The target was a transcriptional regulator of the LysR family from Heliorestis, possibly a single domain of the protein. Its site was a largely helical surface on which leucines lay among charged side chains. The binder was an antibody Fv. No design was made or assayed, and all structures and binding effects are computed predictions.

Target: MNFNQLKVFCLVAEVKSFSKAAKLAHLTQPAISSQIQSLESTLGATLFTRTSTGVYLTDAGQVAHHYIKKMLLIQEELNDQLRLHDQYLP

Starting binder: VH: QVQLKQSGPGLVAPSQSLSITCTVSGFSLTYYKFSWVRQPPGKGLEWLGVIIGDEDPDYNSALKSRLTISKDNSKSQVFLKMNSLQSEDTARYYCASQSLLVDGKDYWGQGTSVTVSA VL: DVLMTQSPLSLPVSLGDQASISCRSSQSLSLYGDYTDLEWYLQKPGQSPKLLIYKVSNRLSGVPNRFSGSGSGTDFTLKISRVEAEDLGVYYCFQSQHPISTFGGGTKLEIK

The two are predicted to dock like this:
């Protein structure tokens, strides 16, 4: 599990399309699908379902989405705190 | 530090065009969506449109024929163009952004006051 | 386009009162199942709008817990359990569930 997979997961969830998420991430659609499958394997759950109207989160996907967004927020806060530390503290 | 700074004309003659630039600092344009919103004096907020990544924008249906939203990733700029302005288009125009990855990352420019007068 | 109807348009209160603001959409915002992109903004005079609540019920960091959002389908509510002076201003609901996003008409929260 890596942060690129987490970002890809969040992009698919937000745009409800593997092809649109691929464009946003500058990846091919097979690469997006492979990263999602790898994440699903690591988490032991199916995270998306396909319907006639698009791609949507499963129940497990909703749980994963909630926590993965928190993980990405914590990563941004870490980077922000390290920049402020370098800027103001010798 | 994330900032959305707006520039553009404050006074526009009737039937002329409006162009506003929103300059973004502190993050990549790729993982954010950018919206334009206006507010006539004493009135509510009106969504004008959105651009996400390199996809074609979506526009307010009533204004679509007069609106163009675009961006230049190399300059970290998002643009609003609106044609054929009339007095009813007098408003404060905002750019706003939201993260596609993280909830709660919602940023607004200071707004650009635009007056359309003869 | 999805029409967002807020009520009341003006809500006079005394400090410490409870306040409740209604937002109704012309189309269901639950069509895609797992979450609803319904937000609440507060705009104070002379300021840009500020996000308070995202995805119906999630408070932005730093927003007091006296604010709560709820609802589903076409009916959504923002509640303030004890109004403070800093809560005064105009509240907007906003949907981005559909490709064309729309704001509600606004509700002015003001002192009696």
């Amino acid at each position: 599990m890596n942060f690129n997979q987490l970002k890809v997961f969040c992009l698919v969830a937000e745009v409800k399309s593997f092809s649109k998420a691929a464009k946003l991430a500058h990846l091919t659609q097979p690469a997006i699908s492979s990263q999602i499958q790898s994440l699903e394997s690591t988490l032991g759950a199916t995270l998306f379902t396909r319907t006639s109207t698009g791609v949507y989160l499963t129940d497990a996907g909703q749980v994963a989405h909630h926590y993965i967004k928190k993980m990405l927020l914590i990563q941004e806060e870490l980077n922000d705190q390290l920049r402020l530390h370098d800027q103001y503290l010798p | 530090q994330v900032q959305l700074k707006q520039s553009g004309p404050g006074l526009v003659a009737p039937s002329q065009s409006l162009s506003i630039t929103c300059t973004v600092s502190g993050f990549s344009l790729t993982y954010y969506k950018f919206s334009w919103v206006r507010q006539p004096p004493g009135k509510g907020l009106e969504w004008l449109g959105v651009i996400i990544g390199d996809e074609d924008p979506d526009y307010n249906s009533a204004l679509k024929s007069r609106l163009t939203i675009s961006k230049d990733n190399s300059k970290s700029q998002v643009f609003l163009k609106m044609n054929s302005l009339q007095s009813e288009d007098t408003a404060r125009y905002y750019c706003a952004s939201q993260s596609l990855l993280v909830d709660g990352k919602d940023y607004w420019g200071q707004g650009t006051s635009v007056t359309v007068s003869a | 386009d999805v029409l967002m109807t807020q009520s009341p348009l003006s809500l006079p209160v005394s400090l410490g009162d409870q306040a409740s603001i209604s937002c109704r959409s012309s189309q269901s915002l639950s069509l895609y199942g797992d979450y609803t992109d319904l937000e609440w903004y507060l705009q104070k005079p002379g300021q840009s709008p500020k996000l308070l609540i995202y995805k119906v019920s999630n408070r932005l960091s730093g927003v007091p817990n006296r604010f709560s959002g709820s609802g589903s389908g076409t009916d959504f509510t923002l509640k303030i359990s004890r109004v403070e002076a800093e809560d005064l201003g105009v509240y907007y609901c906003f949907q981005s569930q559909h490709p064309i996003s729309t704001f509600g008409g606004g509700t002015k929260l003001e002192i009696k």

Numbering is sequential along each chain rather than by an antibody scheme. Binder residues are marked heavy or light; all others belong to the target. The parent sequence is the best design at each stage.

The first design had isoleucine in place of heavy Leu100, phenylalanine in place of heavy Leu101, leucine in place of heavy Asp103 and glutamine in place of heavy Lys105, all in CDR-H3. Both original leucines had packed against Leu11, while the aspartate and lysine paired with Lys69 and Glu76, respectively. The predicted hold on the target was far looser, and no reliable pose emerged. Reshaping the hydrophobic contact while removing salt bridges may have been too disruptive.

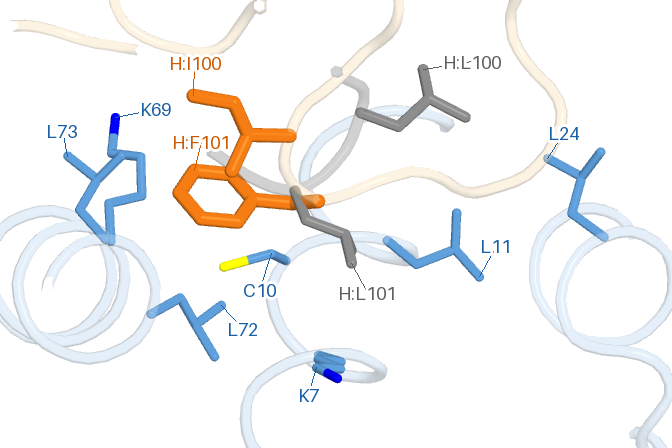
Heavy Leu100Ile and Leu101Phe near Lys7, Leu11 and Lys69, with old side chains gray, new ones orange and target residues blue. Throughout, dashed lines are the polar contacts of just the one model drawn; the description keeps to bonds found in a majority of the models.

Arginine was put in place of light Lys55, a CDR-L2 residue that paired with Glu14 and lay near the like-charged Lys69. This was predicted to strengthen binding and was carried forward. Arginine lost the salt bridge and stayed near Lys69, while the heavy Leu100 backbone gained a hydrogen bond to that lysine. These contacts did not clearly explain the gain.

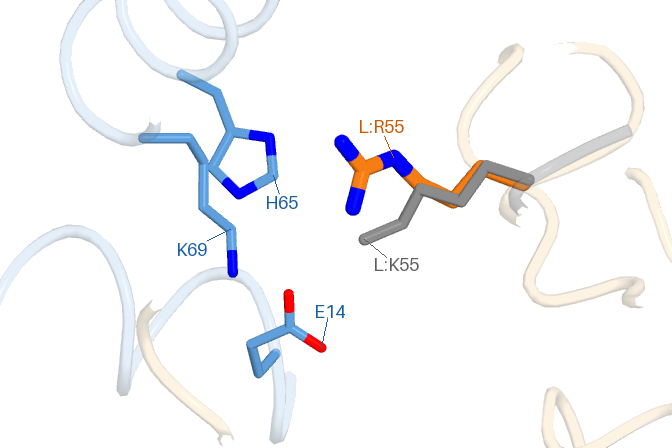
Light Lys55Arg with Glu14, His65 and Lys69.

Aspartate in place of heavy Tyr31 removed a CDR-H1 ring that rested on Leu11. The computed result was a probable loss of affinity. Aspartate made no lasting contact, presumably being too short and polar to cover a leucine.

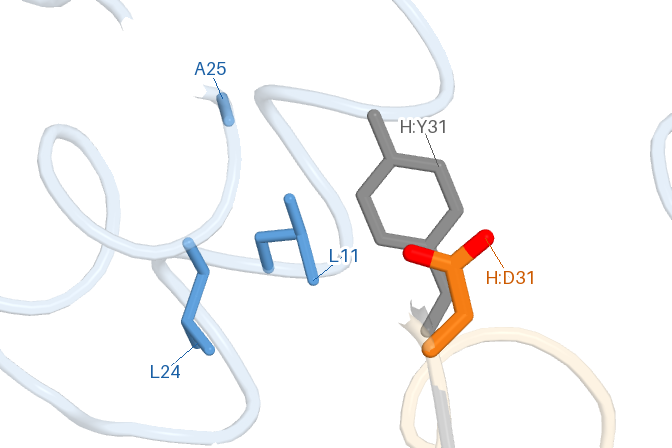
Heavy Tyr31Asp with Leu11, Leu24 and Ala25.

Arginine in place of heavy Gln98 altered a CDR-H3 position that made no persistent contact. It appeared inconsequential for predicted binding. Arginine also stayed off the target, and the heavy Leu100 hydrogen bond disappeared at no evident cost.

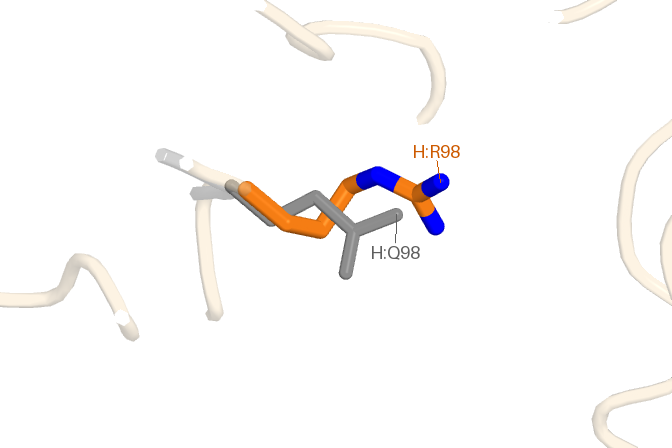
Heavy Gln98Arg, with no target residue close enough to draw.

Another design combined phenylalanine in place of heavy Tyr31, isoleucine in place of heavy Leu100, valine in place of heavy Leu101 and glutamate in place of light Arg55. The heavy residues had all touched Leu11, and the arginine lay near Lys69. The modelled grip was much weaker than that of the parent sequence, with no dependable pose. Side chains branched near the backbone may fit poorly around Leu11, but no change was isolated.

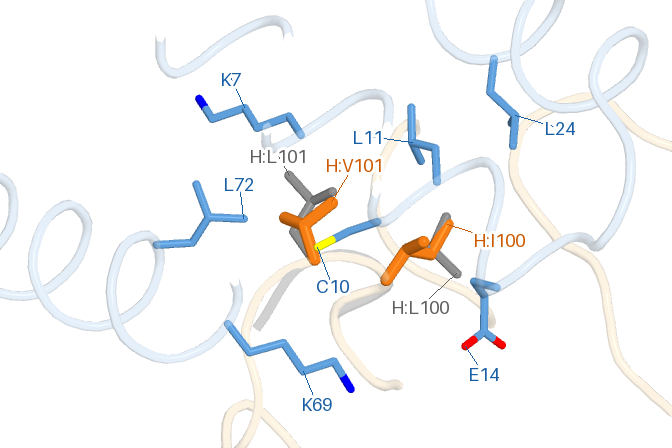
Heavy Leu100Ile and Leu101Val with Lys7, Leu11, Leu24 and Lys69.

Threonine was placed at light Tyr32, which packed against Tyr56 from CDR-L1. Binding was expected to be essentially unchanged. Threonine only grazed Tyr56, suggesting that the aromatic contact contributed little.

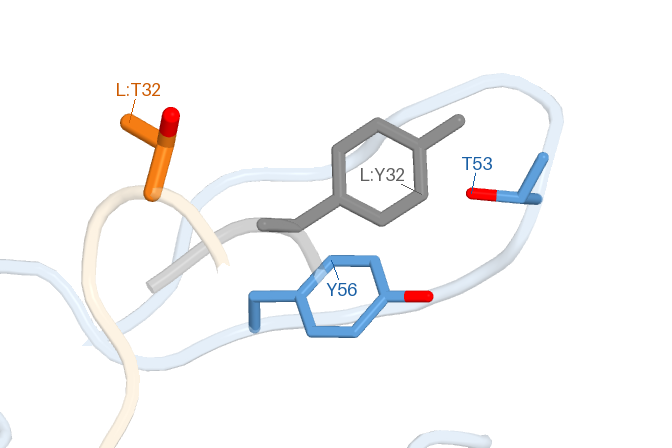
Light Tyr32Thr with Thr53 and Tyr56.

Glycine in place of light Tyr32 removed the side chain facing Tyr56 altogether. Again, the prediction showed no real difference in affinity. Glycine kept no stable contact, consistent with a dispensable ring.

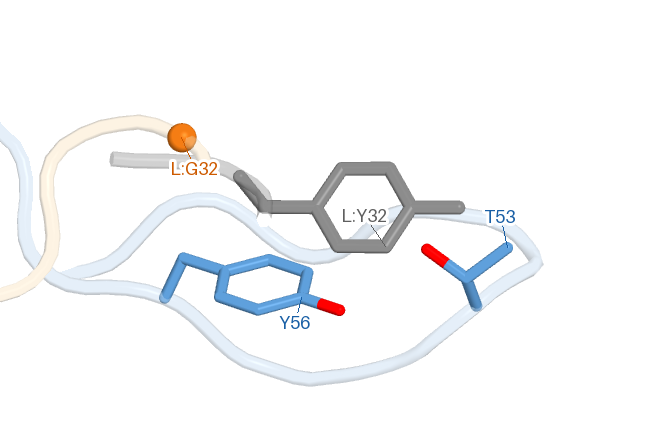
Light Tyr32Gly with Thr53 and Tyr56.

Leucine in place of heavy Tyr32 changed a CDR-H1 residue with no regular target contact. It appeared unfavorable to modelled binding. Leucine stayed off the target too, but heavy Phe27 now met Arg83, heavy Leu29 met Glu76, and the heavy Leu100 hydrogen bond was lost. The tyrosine may have supported the loop's position.

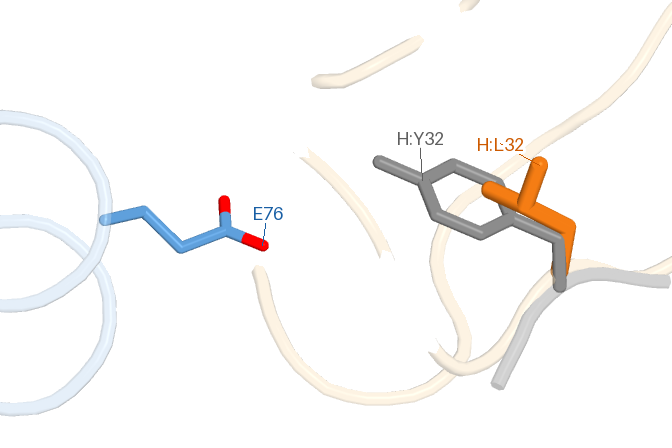
Heavy Tyr32Leu with Glu76.

Aspartate was put in place of heavy Leu101, which packed against Lys7 and Leu11 and hydrogen-bonded to Lys69 through its backbone. The predicted hold became far looser, and no credible pose was found. Despite the nearby lysines, burying a carboxylate against Leu11 was probably costly.

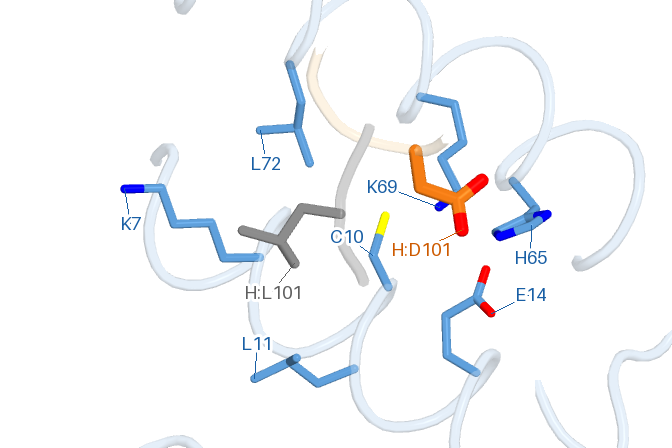
Heavy Leu101Asp, laid onto the parent pose, with Lys7, Leu11 and Lys69.

Tyrosine in place of heavy Val102 enlarged a CDR-H3 side chain lying against Leu72 and Leu73. It was predicted to strengthen binding and entered the parent sequence. The ring kept both contacts and reached Glu76, while heavy Lys105 gained packing on Leu73 and a salt bridge with Asp80. Fuller coverage of this helix likely outweighed the loss of the heavy Leu100 hydrogen bond.

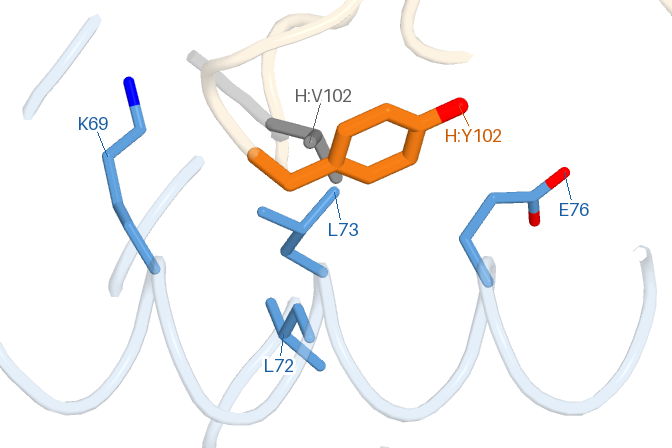
Heavy Val102Tyr with Leu72, Leu73 and Glu76.

Leucine was placed at light Gly33, which had only brushed Gln62. Computed affinity was about the same. Leucine packed against Tyr56 and light Tyr35 gained a hydrogen bond to His65, suggesting again that covering Tyr56 offered little.

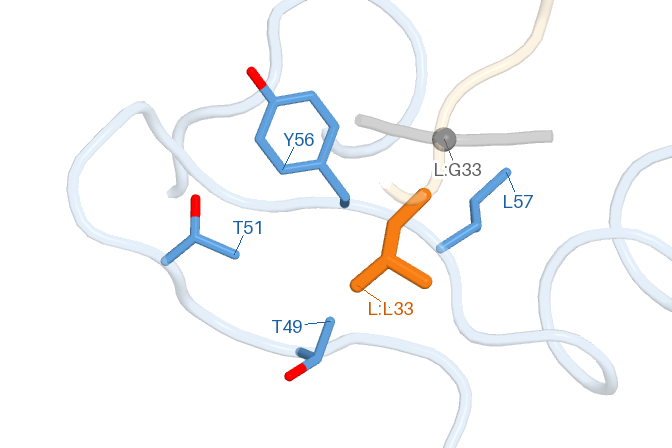
Light Gly33Leu with Tyr56 and Leu57, the old binder laid onto the new pose.

The next design had glycine in place of light Tyr32, leucine in place of light Tyr35, arginine in place of light Asp37 and glutamate in place of light Gln97. The first tyrosine had touched Tyr56, and the second had packed against His65 and His66 and bonded to the backbone of Gln62 and His66; the other two made no sustained contact. The set appeared favorable to predicted binding and was retained. Light Leu35 lay against Leu57 and His65, light Arg37 paired with Glu14 and bonded to the Ala13 backbone, and light Glu97, in CDR-L3, paired with Lys16. Heavy Ile52 and heavy Leu100 also gained packing on Leu24. Matching the neighboring opposite charges plausibly helped, though the credit belonged to the group.

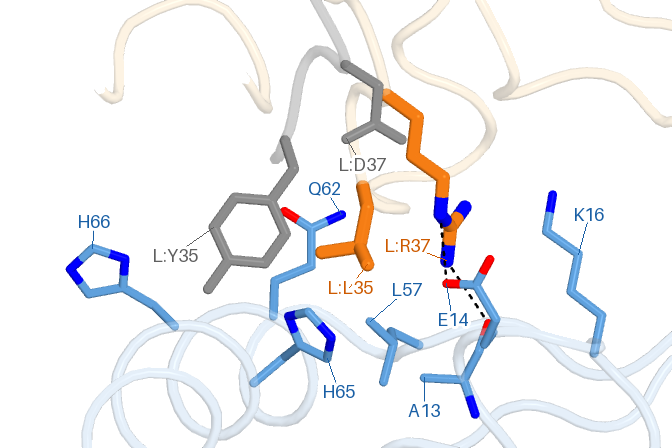
Light Tyr35Leu and Asp37Arg with Ala13, Glu14, Lys16, Leu57 and His65.

Threonine in place of heavy Pro57 and glutamate in place of heavy Asp58, both in CDR-H2, accompanied arginine in place of heavy Gln98. None of the old residues consistently touched the target. The modelled hold was tighter, and this design became the parent sequence. The new residues made no lasting contacts either, but heavy Asp56 formed a salt bridge with Lys20, while heavy Glu55 left Lys20 and Lys23 and heavy Tyr102 left Leu73. The benefit was probably indirect, perhaps through a rearranged CDR-H2.

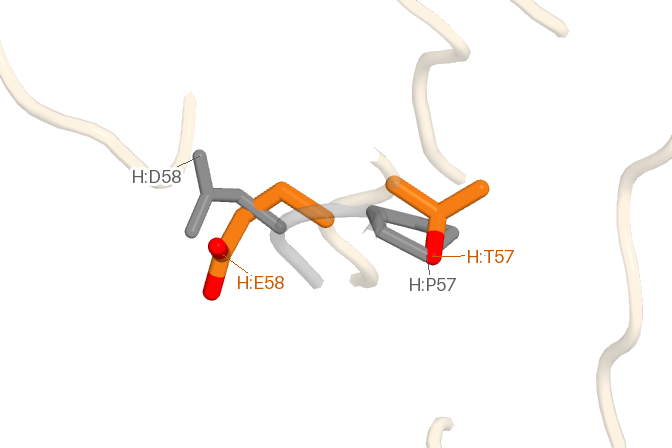
Heavy Pro57Thr and Asp58Glu, with no target residue close enough to draw.

Aspartate was put in place of heavy Glu55, by then disengaged from the target. Predicted binding was little changed. The shorter acid likewise found no partner.

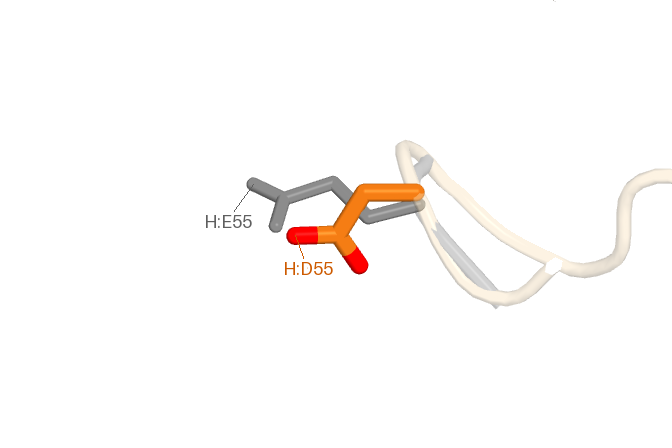
Heavy Glu55Asp, with no target residue close enough to draw.

A further design had valine in place of heavy Tyr31, histidine in place of heavy Tyr102, phenylalanine in place of light Leu35 and aspartate in place of light Glu97. The old residues had contacted, respectively, Leu11 and Ala25, Leu72 and Glu76, His65, and Lys16. The prediction was a large loss of affinity. Histidine and phenylalanine preserved the packing, but valine lost contact, and both light Asp97 and light Asp34 lacked the former salt bridges to Lys16. Uncovering Leu11 and unpairing Lys16 may both have contributed.

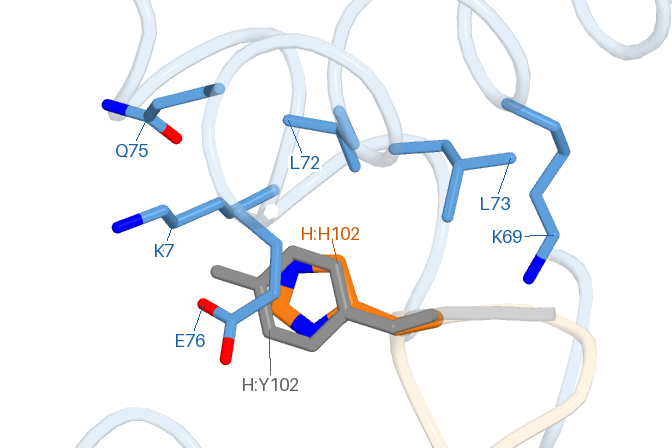
Heavy Tyr102His with Leu72, Leu73 and Glu76.

Glutamate in place of heavy Asp54 and tyrosine in place of heavy Lys105 were combined with alanine in place of light Gly33 and glutamate in place of light Leu35. The lysine had paired with Glu76 and Asp80 and the leucine had packed against His65, whereas the aspartate skimmed His26 and the glycine skimmed Tyr56, Leu57 and Gln62. The combination appeared unfavorable to computed binding. Heavy Tyr105 packed against Leu73 and the light Ala33 backbone bonded to Gln62, but neither glutamate engaged firmly. The lost salt bridges and His65 packing were plausible causes.

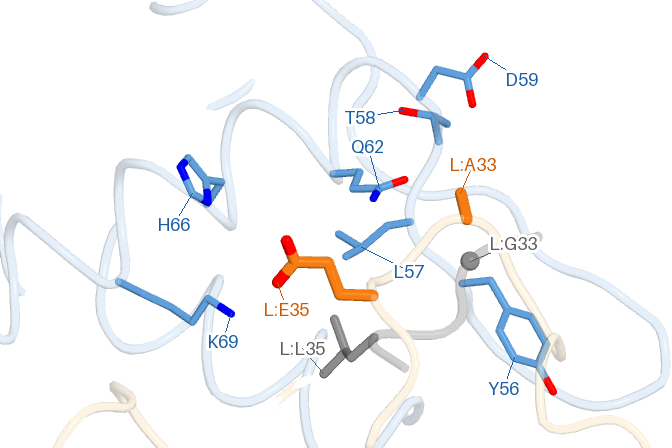
Light Gly33Ala and Leu35Glu with Leu57, Gln62, His66 and Lys69.

Threonine in place of heavy Lys33 removed a CDR-H1 charge paired with Glu14. The predicted hold was looser. Threonine made no steady contact, light Arg37 stopped packing against Glu14, and light Asp34 lost its bridge to Lys16. The lysine may thus have steadied a wider charge network.

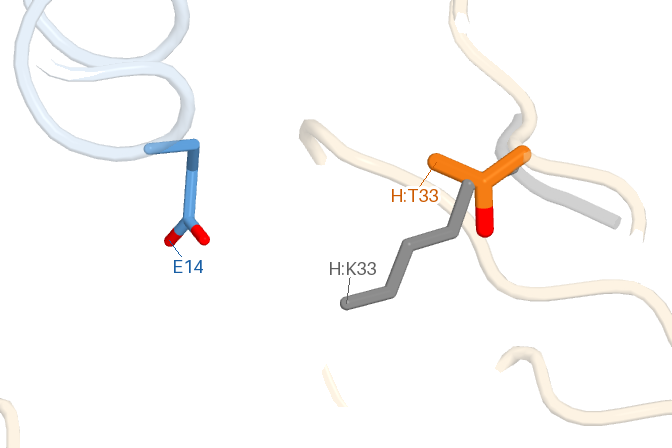
Heavy Lys33Thr with Glu14.

Alanine was put in place of light Leu31, a CDR-L1 residue without persistent target contact. Binding was expected to remain much as it was. Alanine also stayed clear, so the position probably mattered little.

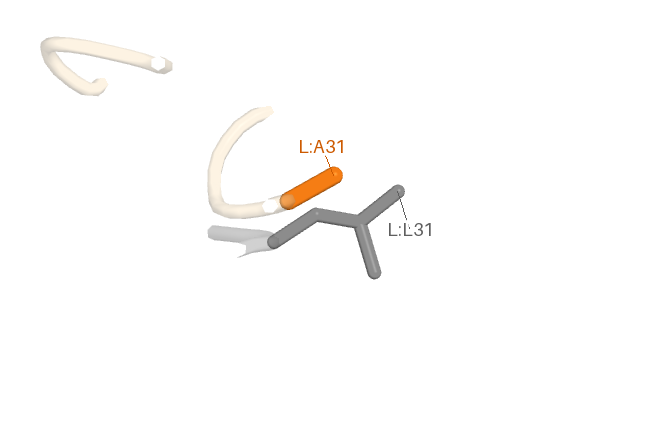
Light Leu31Ala, with no target residue close enough to draw.

The best design overall carried heavy Thr57, Glu58, Arg98 and Tyr102, and light Gly32, Leu35, Arg37, Arg55 and Glu97. It was predicted to bind far better than the starting antibody, with a confidently modelled interface.

Final binder: VH: QVQLKQSGPGLVAPSQSLSITCTVSGFSLTYYKFSWVRQPPGKGLEWLGVIIGDEDTEYNSALKSRLTISKDNSKSQVFLKMNSLQSEDTARYYCASRSLLYDGKDYWGQGTSVTVSA VL: DVLMTQSPLSLPVSLGDQASISCRSSQSLSLGGDLTRLEWYLQKPGQSPKLLIYRVSNRLSGVPNRFSGSGSGTDFTLKISRVEAEDLGVYYCFQSEHPISTFGGGTKLEIK

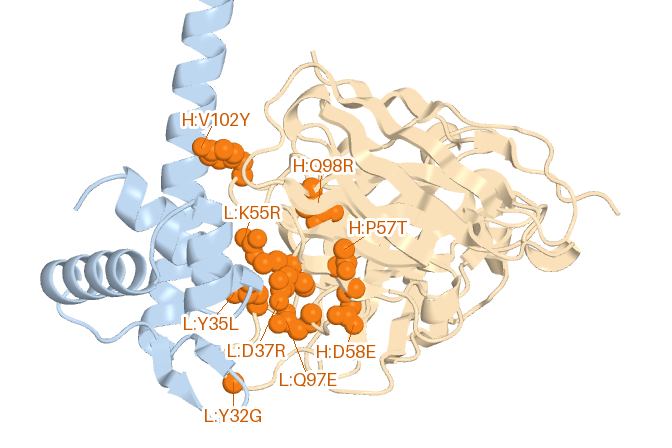
The final complex, with the target pale blue, the binder pale orange and side chains that differ from the start as orange spheres.

Taken together, the predictions favored hydrophobic cover for Leu11 and Leu24, supplied by heavy Tyr31, Ile52, Leu100 and Leu101, and a large aromatic side chain at heavy 102 against Leu72 and Glu76. Around this core they favored complementary charges: heavy Lys33 and light Arg37 for Glu14, heavy Lys105 for Glu76 and Asp80, and acids at light 34 and 97 for Lys16, heavy 56 for Lys20 and heavy 103 for Lys69. Arginine was preferred to lysine at light 55, for unclear reasons. Apart from heavy Lys33, the support for these pairings came from modelled contacts or grouped changes. Packing against Tyr56 offered little. The predictions argued against aspartate at heavy 31 or 101, removing the charge at heavy 33, and leucine at heavy 32, where tyrosine seemed to matter without touching the target.